# Editing a minibinder against a thioredoxin-like protein

The target is a thioredoxin-like fold domain-containing protein from the Bacteroidota/Chlorobiota group.

Target sequence: MKSVKILGTGCAKCKQLYQLIADYKAEHQLDFELEKVEDIMDIMAYDVMGTPALVIDEKPSFVGLPSKQELAKLLNAN

Starting minibinder: SRGDVERVRELLREAAREHPEVFGILAEWFEENLGDPERALRQLPLALELLLERARIKGEMSPSAVRAVRERLEAVREARAAIARAKAQ

Co-folded model of the target and the binder:
């Protein structure tokens, strides 16, 4: 896993998701790049049905705010 | 359908005269995505919500203007649904 992107325009849930991923990355010393995608044309290119959305290695992987268990599955491939 | 596309195109052009910072961008996005018109129609509500959210965060639209724009989109959605129901009968 090399890249994690968060799609969204900077709404409250988008900020919450970013912080959740950043905290998890730091806590578990994970080595992926974390970035925000806020340009609407770029967001729509992923063909997601909602935001915030989580994109892992260019694959849309989750929409909304994951639980801690869901997040662990998404980021640790378990 | 072609009728749904033409109706949406006209509504976006009319809205862009009043709110070009949102509907001008949305109209351009819609035109660029007509290679798959059903996908464009399906994604239109999300595209509008993203543009409205950005405009609100940047302070470019008042809450009342955002509400008015959402009501206009809802009218478009209802028109599409009514046409689809009539064609299914």
């Amino acid at each position: 896993m090399k890249s994690v992107k968060i799609l969204g325009t900077g709404c409250a849930k988008c900020k919450q998701l970013y912080q959740l991923i950043a905290d998890y990355k730091a806590e578990h010393q994970l080595d992926f790049e974390l970035e925000k995608v806020e340009d609407i044309m770029d967001i729509m290119a992923y063909d997601v049905m909602g935001t915030p959305a989580l994109v892992i290695d260019e694959k849309p992987s989750f929409v909304g705010l994951p639980s801690k268990q869901e997040l662990a599955k998404l980021l640790n491939a378990n | 359908s072609r009728g749904d596309v033409e109706r949406v195109r006209e509504l976006l052009r009319e809205a862009a005269r009043e709110h070009p910072e949102v509907f001008g961008i949305l109209a351009e996005w819609f035109e660029e995505n007509l290679g798959d018109p059903e996908r464009a129609l399906r994604q239109l509500p999300l595209a509008l919500e993203l543009l409205l959210e950005r405009a609100r965060i940047k302070g470019e639209m008042s809450p009342s203007a955002v509400r008015a724009v959402r009501e206009r989109l809802e009218a478009v959605r209802e028109a599409r649904a009514a046409i689809a129901r009539a064609k299914a009968q």

Every structure and outcome here comes from computer prediction, with nothing measured in a lab.

## Mutant 1: Ile25Lys

Ile25 sits in helix 2 of the starting binder, our template, which has no reliable docking position and so no contacts to assign. Lysine here brings a predicted loss in affinity. The mutant's placement is also uncertain, leaving the cause unclear.

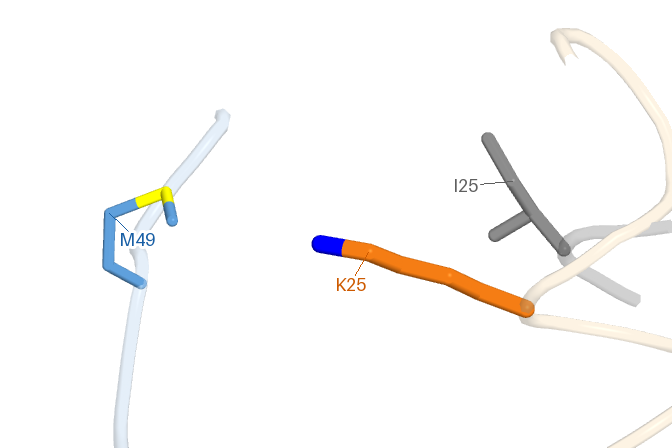
Ile25Lys near target Met49, with the old binder overlaid on the new pose, the old side chain gray, the new one orange and target residues blue. Only one of the repeated predictions is pictured each time, with dashes for its possible hydrogen bonds; the description keeps to bonds found in a majority of the models.

## Mutant 2: Glu53Gln

This edit removes a negative charge from binder helix 3, where Glu53 has no established partner. It is predicted to destabilize binding. No dependable pose emerges to show why.

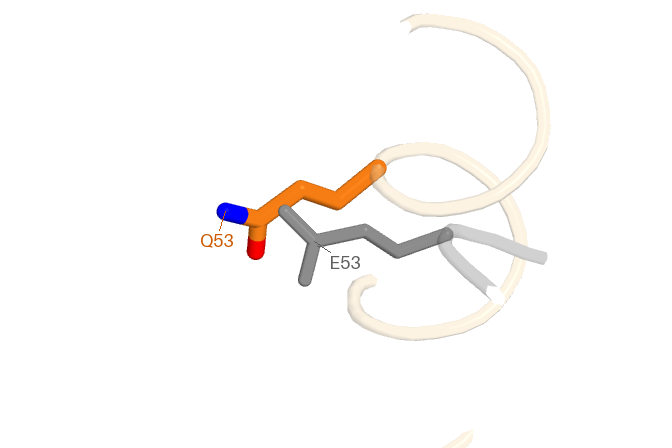
Glu53Gln, with the old binder overlaid on the new pose and no target residue close enough to draw.

## Mutant 3: Leu50Gln

Binder Leu50, also in helix 3 and without known contacts, becomes polar. The mutant is expected to bind more loosely. Losing hydrophobic surface may matter, but the docking is too uncertain to tell.

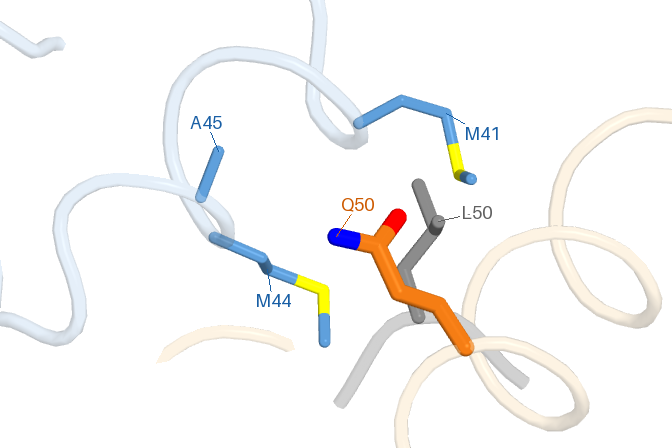
Leu50Gln near target Met41, Met44 and Ala45, with the old binder overlaid on the new pose.

## Mutant 4: Ile57Glu

An acid replaces hydrophobic Ile57, farther along binder helix 3 and likewise without an assigned partner. Predicted affinity barely changes, and the binder remains unsettled.

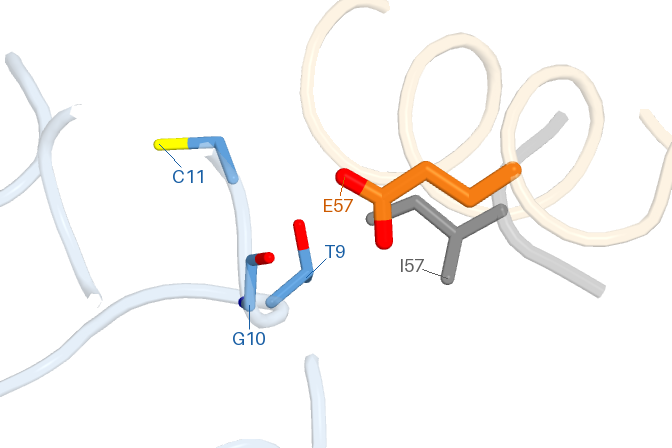
Ile57Glu beside target Thr9, Gly10 and Cys11.

## Mutant 5: Arg39Lys

Binder Arg39, early in helix 3, has no trustworthy contacts, and lysine preserves its positive charge. The computed verdict is roughly neutral for binding, with the pose still unresolved.

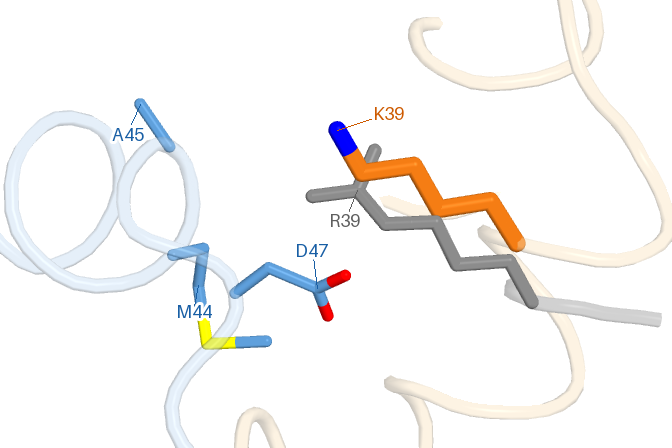
Arg39Lys beside target Met44, Ala45 and Asp47.

## Mutant 6: Leu46Val

Binder Leu46, whose partners are undefined, gives way to a shorter, beta-branched residue in helix 3. This sequence is predicted to bind more loosely. Valine suits helices less well than leucine, though no reliable structure supports that explanation.

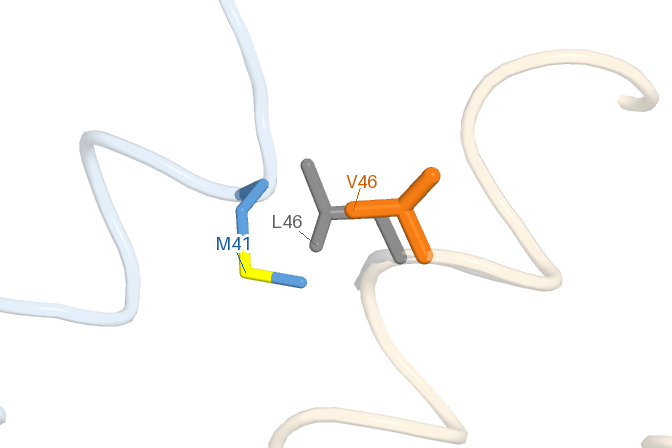
Leu46Val near target Met41, with the old binder overlaid on the new pose.

## Mutant 7: Gln43His

A polar ring replaces Gln43 in binder helix 3, another residue without clear contacts. Modelled affinity stays about level, and no convincing pose appears.

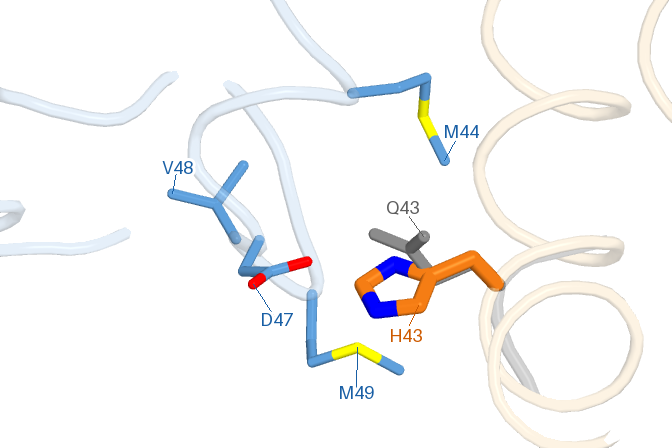
Gln43His beside target Met44, Asp47, Val48 and Met49.

## Mutant 8: Ile57Leu

Binder Ile57, still without a defined partner, is swapped for its isomer. The edit is predicted to be about neutral. Like glutamate here, leucine leaves the docking uncertain.

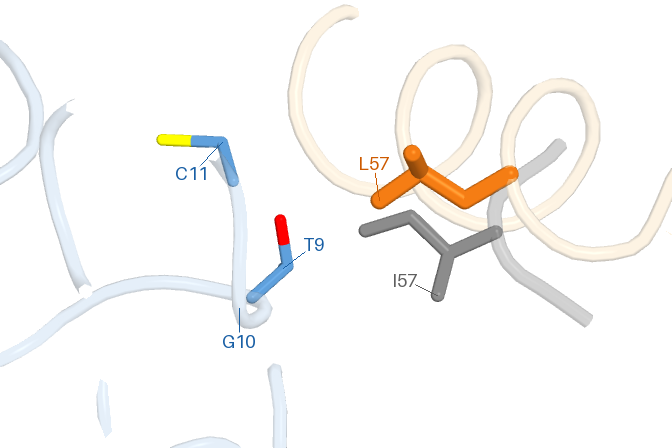
Ile57Leu beside target Thr9, Gly10 and Cys11.

## Mutant 9: Arg42Met

Arg42, with no firm contacts from binder helix 3, becomes uncharged and hydrophobic. The mutant is expected to bind about as tightly as before. The methionine grazes target Met49, apparently too lightly to help. The template is still the starting sequence.

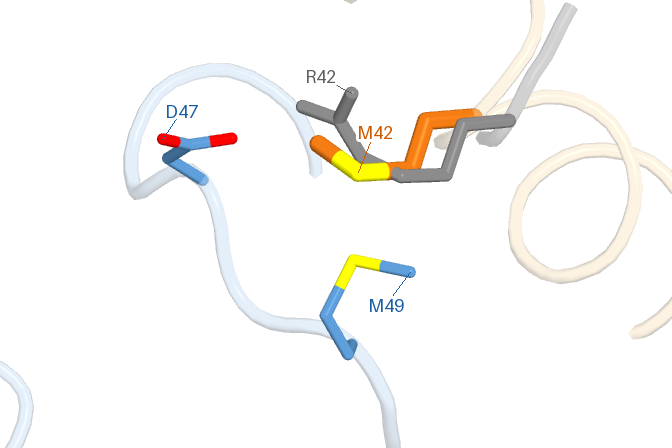
Arg42Met beside target Asp47 and Met49.

## Mutant 10: Ala47Gly

This edit strips the methyl group from Ala47, midway along binder helix 3 and without known partners. The result is a large predicted gain in affinity, and the mutant becomes the template.

The binder now has a defined pose, with Gly47 brushing Ile40 and Met44 on a target helix. Glycine usually costs helix stability, but here it probably lets the two helices approach closely enough for neighboring side chains to pack.

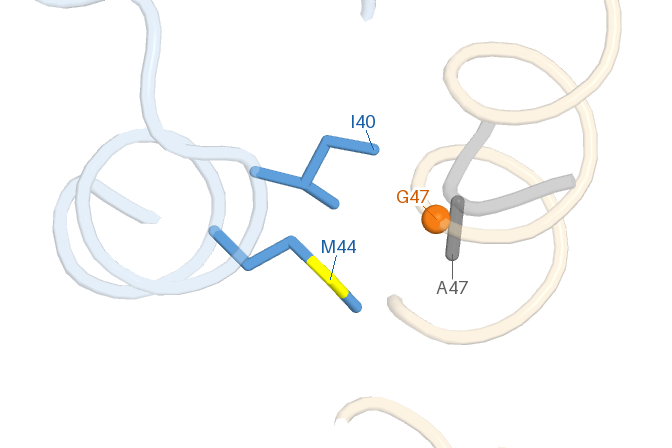
Ala47Gly beside target Ile40 and Met44.

## Mutant 11: Ile25Lys

In the Gly47 template, Ile25 of binder helix 2 rests against target Met41. Lysine is predicted to stabilize binding, and the edit is carried forward.

Lys25 keeps the Met41 contact, plausibly through its hydrocarbon stem, while its charged tip can stay in water. The contacts alone don't explain the gain. The same edit fared worse in mutant 1, so its value seems to depend on the binder already having a settled pose.

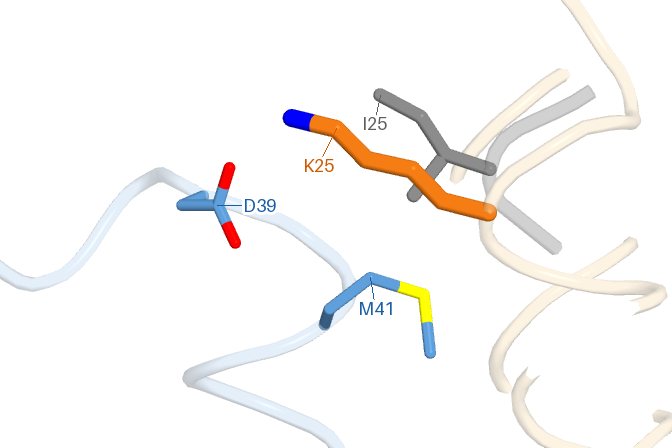
Ile25Lys beside target Asp39 and Met41.

## Mutant 12: Glu32Arg/Pro45Lys/Arg80Ile

These binder positions lie in helices 2, 3 and 4 respectively, and none touches the target consistently. The triple mutant is expected to bind more tightly and becomes the template.

The new residues make no lasting target contact either, but binder Arg39 now packs against target Asp47. Removing a proline may regularize helix 3, and added positive charge may suit this acidic part of the target. Since the edits arrive together, none can be credited individually.

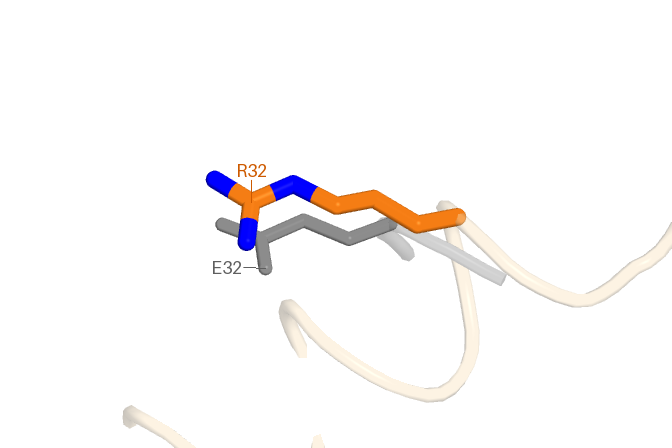
Glu32Arg, one of the three edits, with no target residue close enough to draw.

## Mutant 13: Leu50Phe

Binder Leu50 nestles among target Thr9, Ile40, Ile43 and Thr51. Swapping it for phenylalanine gives a large loss in predicted affinity, so leucine stays.

The ring keeps Thr9, Ile40 and Ile43 and reaches target Gly8, but loses Thr51. It is probably too broad and rigid for this hollow. Glutamine also fared worse here, albeit without a reliable pose, suggesting that both shape and hydrophobicity matter.

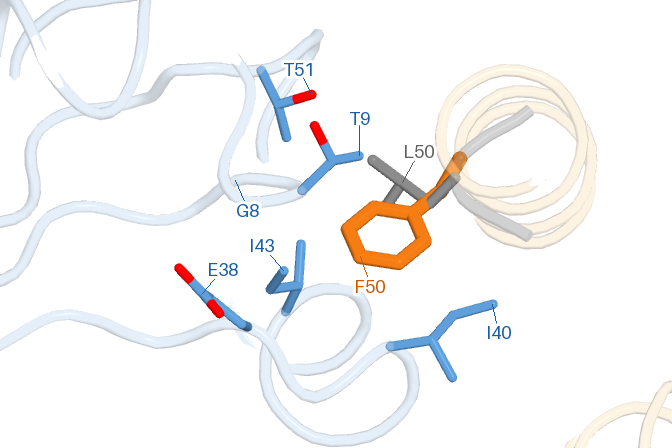
Leu50Phe among target Gly8, Thr9, Glu38, Ile40, Ile43 and Thr51.

## Mutant 14: Leu51Val

Leu51 in binder helix 3 leans on target Ile40. Shortening it to valine is computed to be roughly neutral, and the template is unchanged.

Valine still reaches Ile40, although binder Glu53 loses its packing against target Cys11. Either aliphatic side chain seems adequate here.

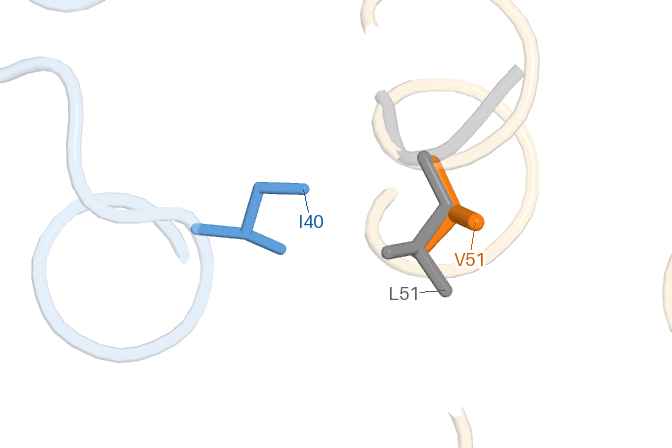
Leu51Val beside target Ile40.

## Mutant 15: Arg54His

Arg54 in binder helix 3 makes glancing contact with target Thr9 and Ile40. With histidine, the sequence is predicted to bind more loosely, so arginine is retained.

His54 still skims Thr9 but no longer reaches Ile40. Arginine's length or charge may contribute more than its light contacts suggest.

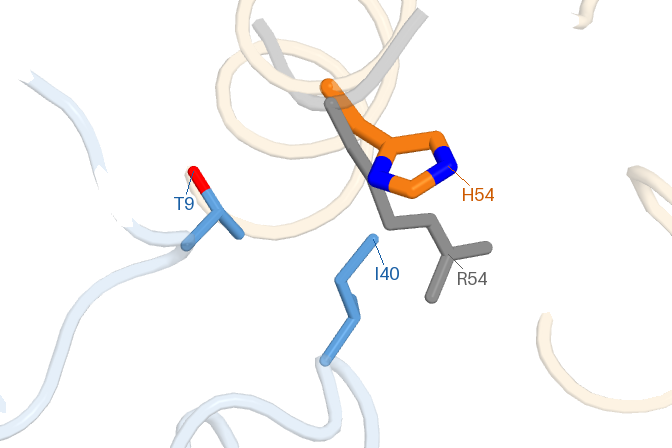
Arg54His beside target Thr9 and Ile40.

## Mutant 16: Gly47Met

Binder Gly47, lightly touching target Ile40 and Met44, receives a long hydrophobic side chain. Predicted affinity falls, and glycine stays.

Methionine packs against both residues. Binder Gln43 gains a hydrogen bond to target Asp47, and binder Leu46 picks up target Met44 and Met49. However, binder Leu26 and Trp29 both lose target Met44, and binder Arg39 loses target Asp47. The added bulk probably shifts the binder, trading away helix 2 packing. Together with alanine's poor showing, this suggests the position is best left without a side chain.

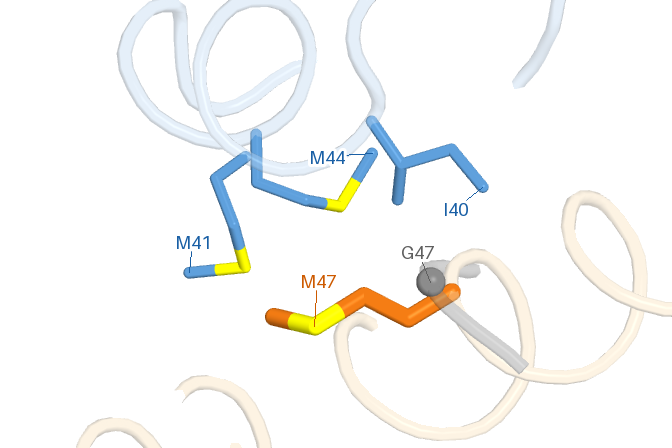
Gly47Met beside target Ile40, Met41 and Met44.

## What this target wants

The best design is mutant 12, carrying Ile25Lys/Glu32Arg/Pro45Lys/Ala47Gly/Arg80Ile. Its predicted binding is far better than the starting design's, and its interface is modelled with confidence.

Final minibinder: SRGDVERVRELLREAAREHPEVFGKLAEWFERNLGDPERALRQLKLGLELLLERARIKGEMSPSAVRAVRERLEAVREAIAAIARAKAQ

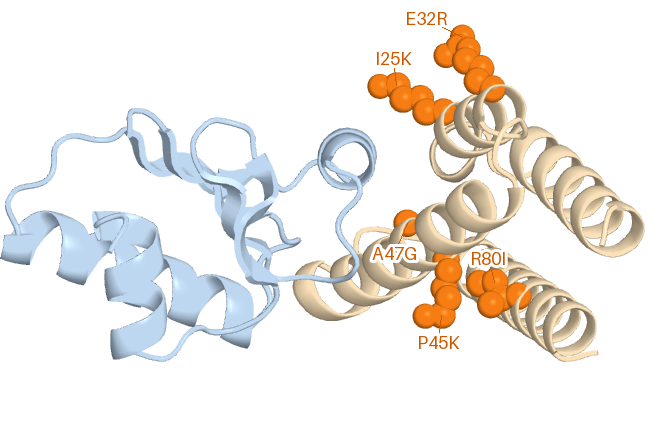
The final complex, with the target pale blue, the binder pale orange and side chains that differ from the start as orange spheres.

The predictions favor a close, largely hydrophobic fit around the target helix bearing Ile40, Met41, Ile43 and Met44. On binder helix 3, that means glycine at 47, leucine at 50 to fill the hollow beside target Ile40 and Ile43, and leucine or valine at 51. Binder Leu46 extends the packing to target Val48 and Gly50. From binder helix 2, Leu26 and Trp29 cover both target methionines, while lysine is preferred to isoleucine at 25, against target Met41.

Polar contacts flank this patch. At one end, binder Arg39 forms a salt bridge with target Asp47, and binder Gln43 hydrogen-bonds to the backbone of target Met44. At the other, binder Glu53 hydrogen-bonds to target Thr9 and joins binder Ile57 against target Cys11, with binder Arg54 alongside. Edits at 39, 43, 46, 53 and 57 were tried only before the pose settled, so their preferences are less certain.

The predictions argue against alanine or methionine at binder position 47, an aromatic ring or glutamine at 50, and histidine at 54. They favor keeping both binder helices seated on the target over adding bulk for extra local contact.